Side-chain replacements in a minibinder against MepB

The target was the MepB protein from Bacteroidota.

Target sequence: MLLKNLTGRILSVLQTALDLVYSPMGYQMYNLQTEDEGREYDACTFKLNTLKIKHRTAKVTPTKTGRFVSIWKRNEAGITTPFTDQDEFDLLIISVNDAERSGQFIFPKAILAHHKIIAANGIAGKRGIRVYAPWDVAANKQAAKTQKWQVTYFLQIDMNGSTDLATAGKLIGDEIK

Starting binder: MTEEEFKKLYEEFMKLAREYGVENDPKLFDDVEDFLDVLKDQVLYALRKLGAKELYEKFEIFEYKARKYFEEQKQ

In silico complex, binder last:
């Protein structure tokens, strides 16, 4: 139990994932640092063994189905910029929670680059995205296309202890390698 | 409004936004709603941390006009 000094939603989200996913998988979480610029998205970084994690919680917006998350940083000039493939992280984990269901998208950096979410290969990245859980009803063809690839990186976290740890192992990868 | 009028509106808004370190590009989004949600987050951060009241007020006007412009393009 290593999440003291956190409060509110970020504590609940991270403690749940630690207890139901990361610890049962044999990962140790440490070096947790919150990020002030993404506070409303529970922004933090931490390590799972040797893996460097960026974390956000996506939030519901009134304008559209799915959930929205900001994924930007400030450069040395104070200007909002997307993350790049040169930034030091291995996974972007985006938590999704509602009253009945929760889970995490676990995106490897290469997948973010492939989908042009982070800057790579001369292509600019985005400063925010919408994620669609498997239970979201996509409102149009573009949302459905996005949902289709995103759900292959989604781990549903079941509070009654039925979380699929084999899938968690595939998505987080490789504490043994 | 015309495409030229919208581009002018956008550039005028972004001129002020850049004074607060807000940078964005609508061409990077498949959906205008996602672009506007990102921009709104950036503006709300500037309001909270930098006291950017004028930027926020102009954003509300910009957002309304941008949504109308893009709705008109969906014929």
């Amino acid at each position: 139990m290593l999440l003291k000094n956190l409060t509110g939603r970020i504590l609940s989200v991270l403690q749940t994932a630690l207890d139901l996913v990361y610890s049962p998988m044999g990962y140790q979480m440490y070096n947790l640092q919150t990020e002030d610029e993404g506070r409303e998205y529970d922004a933090c970084t931490f390590k799972l063994n040797t893996l460097k994690i960026k974390h956000r919680t996506a939030k519901v917006t009134p304008t559209k189905t799915g959930r929205f998350v900001s994924i930007w940083k400030r450069n040395e000039a104070g200007i909002t910029t997307p993350f790049t493939d040169q930034d030091e992280f291995d996974l972007l984990i985006i938590s999704v929670n509602d009253a009945e269901r929760s889970g995490q998208f676990i995106f490897p950096k290469a997948i973010l680059a492939h989908h042009k979410i982070i800057a790579a290969n001369g292509i600019a990245g985005k400063r925010g995205i919408r994620v669609y859980a498997p239970w979201d009803v996509a409102a149009n063809k573009q949302a459905a296309k996005t949902q289709k690839w995103q759900v292959t990186y989604f781990l549903q976290i079941d509070m009654n202890g039925s979380t699929d740890l084999a899938t968690a192992g595939k998505l987080i990868g490789d504490e043994i390698k | 409004m015309t495409e030229e009028e919208f581009k002018k509106l956008y550039e005028e808004f972004m001129k002020l936004a850049r004074e607060y370190g807000v940078e964005n590009d609508p061409k990077l989004f498949d959906d205008v709603e996602d672009f506007l949600d990102v921009l709104k987050d950036q503006v709300l951060y500037a309001l909270r941390k930098l006291g950017a009241k004028e930027l926020y007020e102009k954003f509300e006007i910009f957002e309304y006009k941008a949504r109308k412009y893009f709705e008109e393009q969906k014929q």

All structures and binding changes here came from a computational model judging predicted interfaces, and none was measured.

Round 1 made two replacements in the binder's second helix, R48->E and L50->F. R48 had formed a salt bridge with target E40 while lying near the like-charged R39, and L50 had only grazed target R74. The predicted interface was about as stable as before, so the starting design remained the template, the best design so far on which each round was built. F50 rested against target R74, but E48 faced the like charge of target E40, and binder K49 lost its salt bridge to target D36. Gains and losses may have cancelled, or neither replacement mattered much.

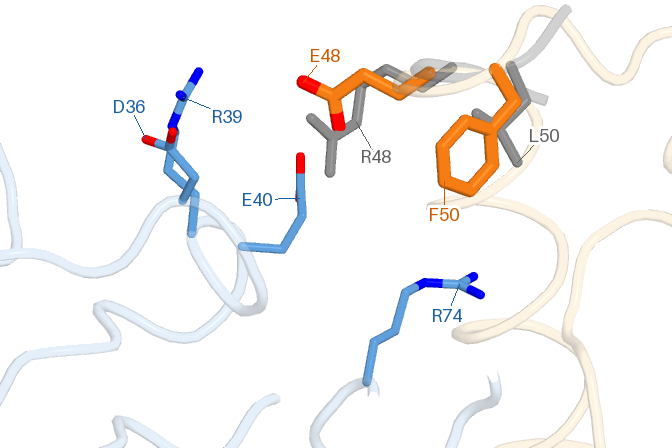
R48->E and L50->F near target D36, R39, E40 and R74, with old side chains in gray, new ones in orange and target residues in blue. In every panel, a dashed line is a polar contact in that particular model; the description keeps to bonds found in a majority of the models.

Round 2 tried N24->L in the binder's loop, where the asparagine had made only glancing contact with target R127. This was predicted to benefit binding, and the variant became the template. L24 packed against R127, while binder D37 gave up a hydrogen bond to target T63. Arginine has a hydrocarbon stem beneath its charged tip, and leucine probably made better use of that surface than a polar amide could.

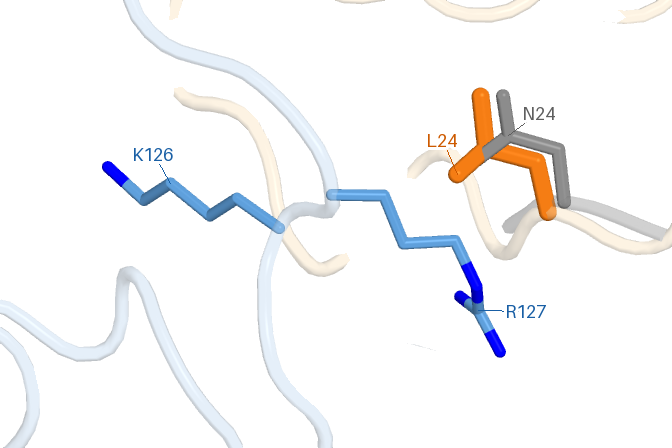
N24->L beside target K126 and R127.

Round 3 tested Q42->M in the second helix. The glutamine had lain against target W72 and T80 and hydrogen bonded to T80. The modelled association was greatly strengthened, and M42 was carried forward. Methionine kept both packing partners and also reached target R127. Binder E23, D34 and D41 gained packing on target I79, F68 and G38 respectively, while binder L28 and F29 lost theirs on target A124 and K126, and binder G21 lost one backbone hydrogen bond to T80. A flexible, nonpolar side chain likely suited this tryptophan-lined patch better than an amide, which is costly to strip of water.

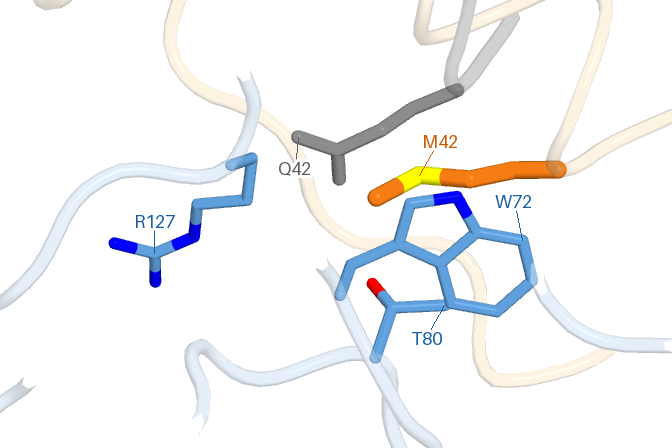
Q42->M among target W72, T80 and R127.

Round 4 shortened an acid in the same helix with E33->D. The glutamate had hydrogen bonded to target T63. Predicted affinity stayed about level, and the template was kept. D33 hardly reached T63, which suggested that the hydrogen bond was worth little as long as the rest of the site, including the negative charge, was preserved.

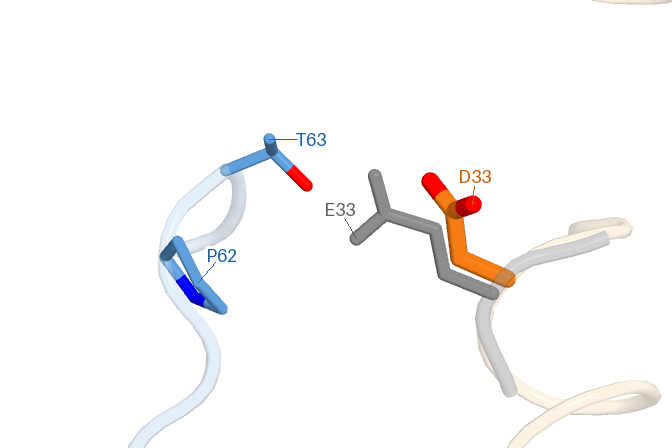
E33->D next to target P62 and T63.

Round 5 combined E23->L in the loop with V38->W in the second helix. E23 had leaned on target I79 and hydrogen bonded through its backbone to target T80, and V38 had sat against target F68 and R127. Predicted recognition of the target was much poorer, and both were dropped. W38 kept the valine's partners and added T80. L23 still touched I79, but its backbone bond moved to R127. The loop rearranged around them: binder G21 lost its backbone pairing with T80, binder L24 came off R127, and binder L28 found new contacts. The bulky tryptophan may have crowded the loop out of place, although the loss of the glutamate could also have been responsible.

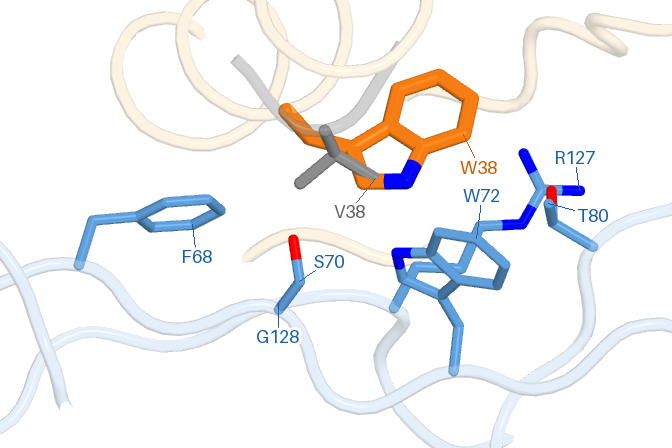
V38->W with target F68, S70, W72, T80, R127 and G128.

Round 6 introduced R48->G. In the current template, this arginine hydrogen bonded to the backbone of target D36 and lay along target R39 despite their shared charge. The variant was expected to bind far less tightly and was discarded. The model could not place it on the target with confidence, so there were no contacts to interpret. Glycine tends to destabilize helices, which may have mattered more than the loss of the arginine's contacts.

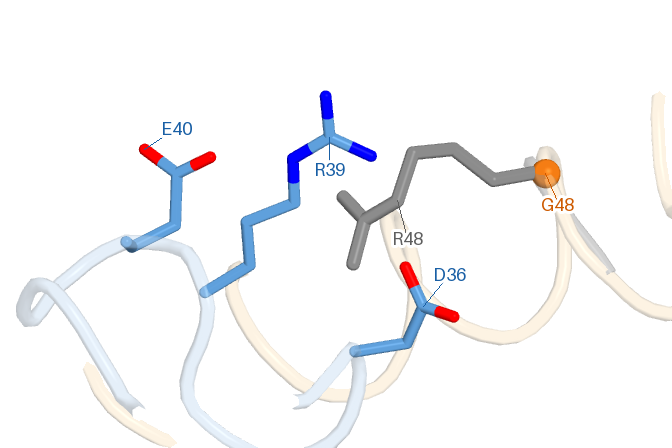
R48->G laid onto the earlier design's pose, near target D36, R39 and E40.

Round 7 made the replacement L44->V, at a second-helix position that had packed against target E40. The computed interface was less stable, and the template stood. V44 held no consistent contact with the target, binder D41 lost its packing on target G38 and E40, and binder E33 lost its bond to target T63. Valine was probably too short to reach E40, and its branching close to the backbone also makes it less suited to a helix.

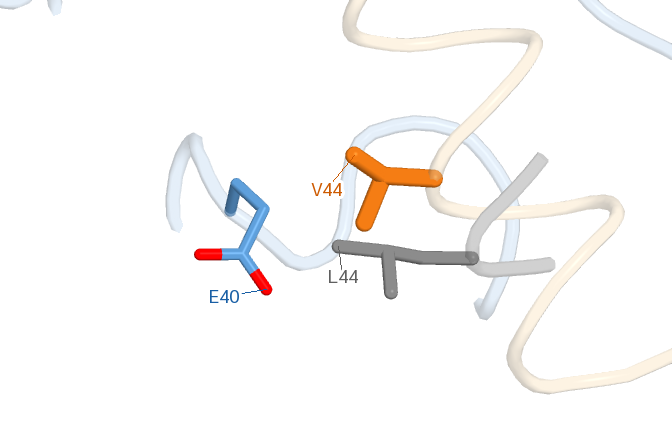
L44->V opposite target E40.

Round 8 tried E33->Q, removing the charge from the glutamate that hydrogen bonded to target T63. The model judged this detrimental to binding, so it was not kept. Q33 retained that bond and even added packing on target K64, though binder D41 came away from target G38. Since aspartate had been tolerated with almost no contact, the useful feature at position 33 was likely its negative charge, near target K64 and R130.

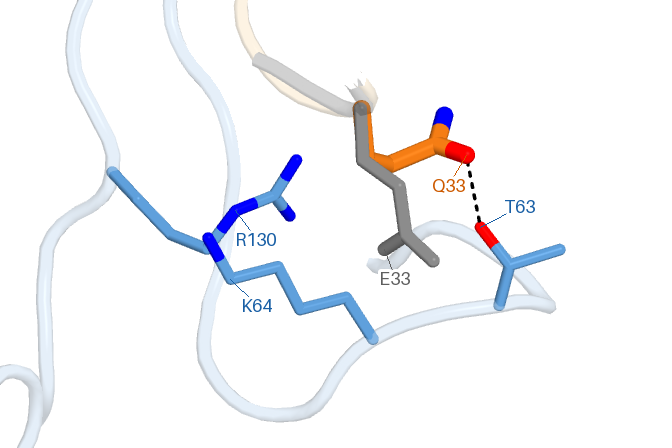
E33->Q near target T63, K64 and R130, with the old binder laid onto the new pose.

Round 9 tested V22->S in the loop, where the valine had only brushed target R74 and T80. The predicted association was greatly weakened, and the valine stayed. S22 still grazed R74, but the backbone hydrogen bond to that residue passed from binder Y20 to G21, and binder E23 lost its packing on target I79. A new salt bridge from binder D30 to target K126 did not compensate. The valine's own contacts could not explain so large an effect, so it may have been holding the loop in shape.

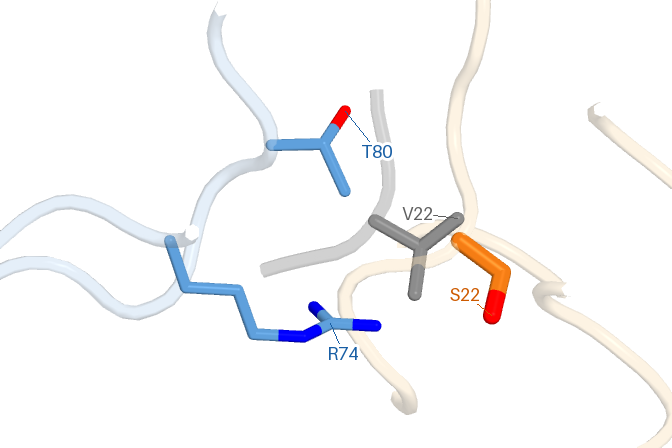
V22->S beside target R74 and T80.

Round 10 paired D34->E with R48->K. D34, in the second helix, had formed salt bridges with target K64 and R130 and packed on F68, while R48 had contacted target D36 and R39. Predicted affinity fell, and neither replacement was adopted. The binder shifted on the target, with E34 leaving all of the aspartate's partners for a salt bridge with target K126, and K48 pairing with target E40. Binder D31 lost its salt bridge to K64, and binder E33 picked one up. The longer acid may have fitted poorly between K64 and R130, but its effect could not be separated from the lysine's.

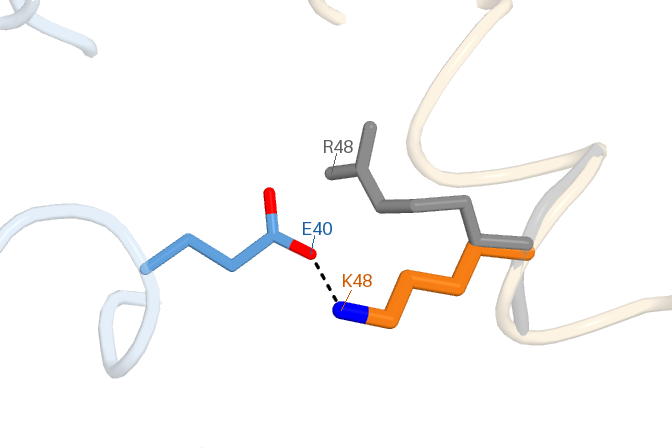
R48->K near target E40, with the old binder laid onto the new pose.

Round 11 put an aromatic ring in place of the arginine that contacted target D36 and R39, with R48->Y. Recognition of the target was predicted to be much poorer, and the template was unchanged. No reliable bound pose emerged, leaving the cause uncertain. A large, rigid ring may have been hard to accommodate against this highly charged target loop.

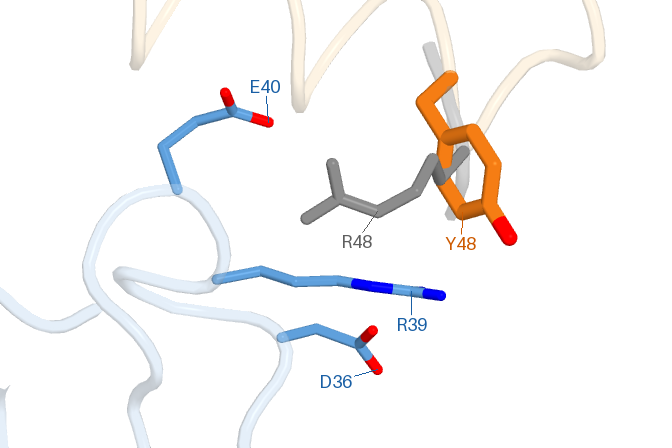
R48->Y laid onto the earlier design's pose, by target D36, R39 and E40.

Round 12 made the single replacement D34->V, at the aspartate that bridged target K64 and R130 and touched F68. This binder was expected to hold the target far less tightly and was set aside. V34 merely packed against R130, with both salt bridges and the F68 contact gone. Together with round 10, this suggested that the site needed a negative charge, probably on a short side chain.

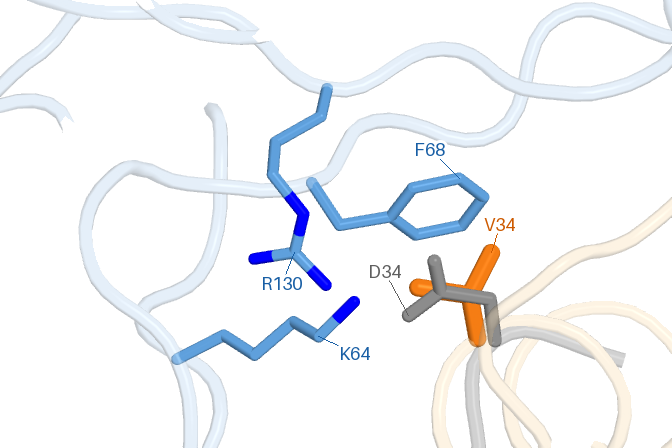
D34->V facing target K64, F68 and R130.

Round 13 changed two loop residues, G21->Y and E23->I. G21 had paired backbone to backbone with target T80, and E23 had bonded to T80 through its own backbone while resting on target I79. The predicted interface was far less stable, and both were rejected. The model settled on no trustworthy pose. Glycine allows close approach and backbone angles that other residues resist, so tyrosine may have disrupted the pairing, but the isoleucine could equally have contributed.

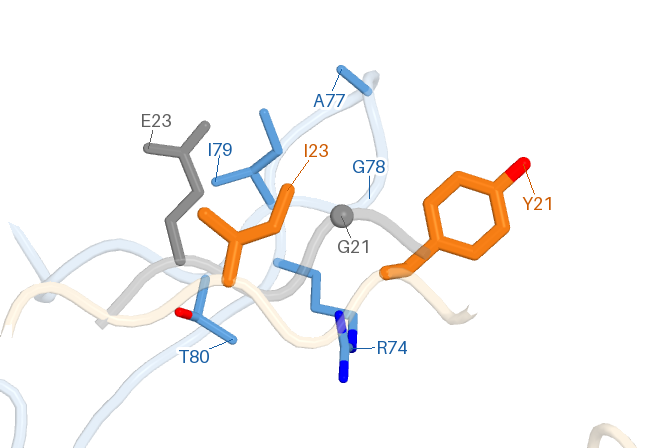
G21->Y and E23->I near target R74, A77, G78, I79 and T80.

Round 14 combined E12->K with D37->L. E12, in the first helix, had no stable contact with the target, and D37, in the second, packed on target F68. The pair was computed to benefit binding, and both replacements entered the template. K12 likewise stayed clear of the target, L37 packed on F68, and binder E33 lost its hydrogen bond to target T63. Leucine is a more natural neighbor for a phenyl ring than a carboxylate is, which made it the likelier contributor. Neither was tested alone, however, and K12 could have acted through overall charge or helix stability.

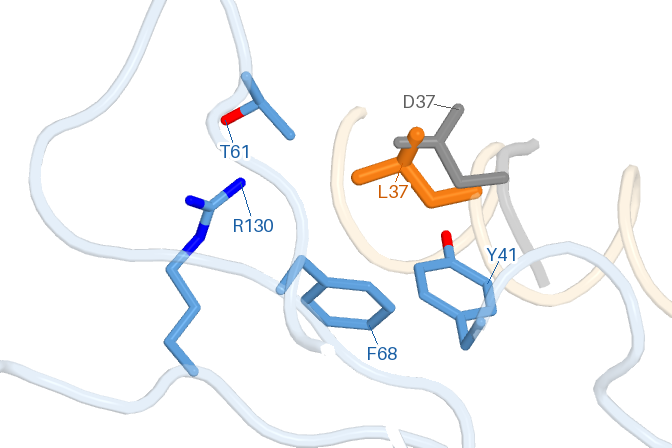
D37->L with target Y41, T61, F68 and R130.

Round 15 enlarged two side chains with L24->F and Y45->W. L24 had packed on target R127, and Y45, in the second helix, on target D36, E37, W72 and R74. The modelled association weakened, so the template was retained. W45 touched the same residues as the tyrosine, while F24 made only slight contact with R127. Binder Y20 lost its backbone bond to R74 and binder D41 came off target G38 and E40, although binder R48 gained a salt bridge to E40. Either ring may have been too large for its site.

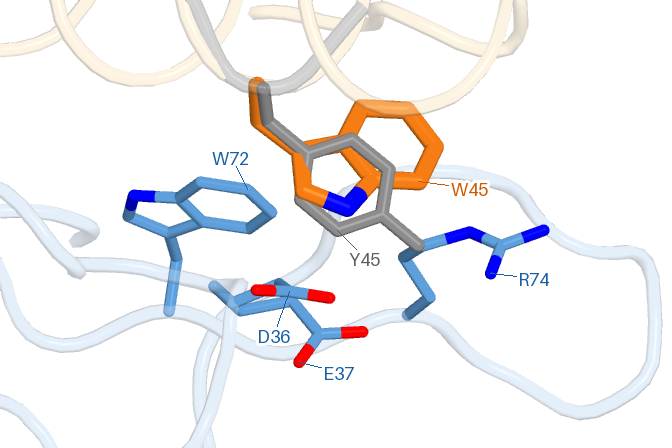
Y45->W against target D36, E37, W72 and R74.

Round 16 tried R48->N, again at the arginine that bonded to the backbone of target D36 and lay along R39. Predicted affinity was essentially flat, and the template did not change. N48 made no lasting contact with the target, and binder D41 lost its packing on target E40. The arginine's contacts therefore seemed dispensable, which implied that glycine and tyrosine had caused problems of their own, perhaps of helix stability and bulk.

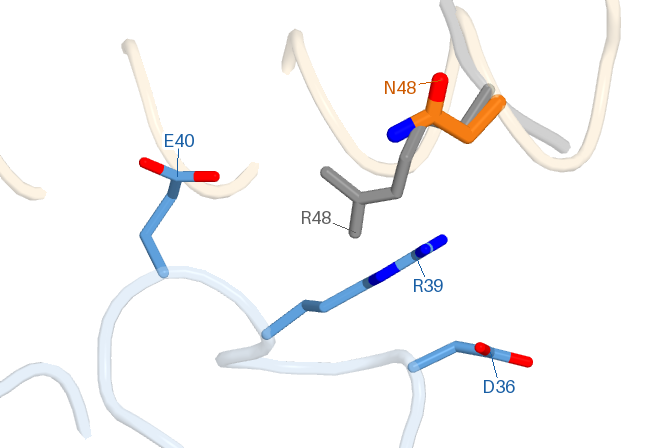
R48->N near target D36, R39 and E40.

The best design overall came from round 14 and carried E12->K, N24->L, D37->L and Q42->M. It had a confidently modelled interface and was predicted to bind far better than the starting design.

Final binder: MTEEEFKKLYEKFMKLAREYGVELDPKLFDDVEDFLLVLKDMVLYALRKLGAKELYEKFEIFEYKARKYFEEQKQ

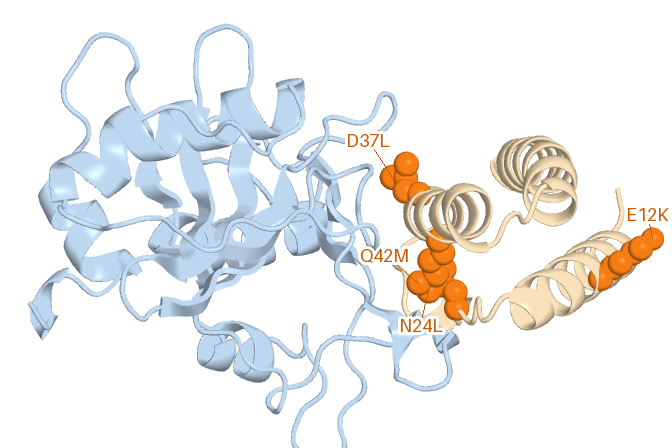
The final complex, with the target in pale blue, the binder in pale orange and the side chains that differ from the start as orange spheres.

Against MepB, the predictions favored medium-sized nonpolar side chains over target F68, W72 and the stem of R127. Binder M42 and L24 had the clearest support, with L37 supported only as part of a pair, and V38 and Y45 completed that surface. They also favored acids facing target K64 and R130, above all aspartate at binder position 34, with either acid at 33. Binder D41, never varied, hydrogen bonded to target S70 and W72. The binder's loop did best with G21, V22 and E23 left intact alongside target T80, and position 44 preferred leucine to valine for reaching target E40. Position 48 accepted arginine or asparagine, and glutamate in a paired change.

The predictions disfavored removing the charge at binder positions 33 or 34, serine at 22, and glycine or tyrosine at 48. Larger aromatic rings at 21, 24, 38 and 45 also appeared only in variants predicted to bind worse, though each came with a second replacement and could not be blamed alone.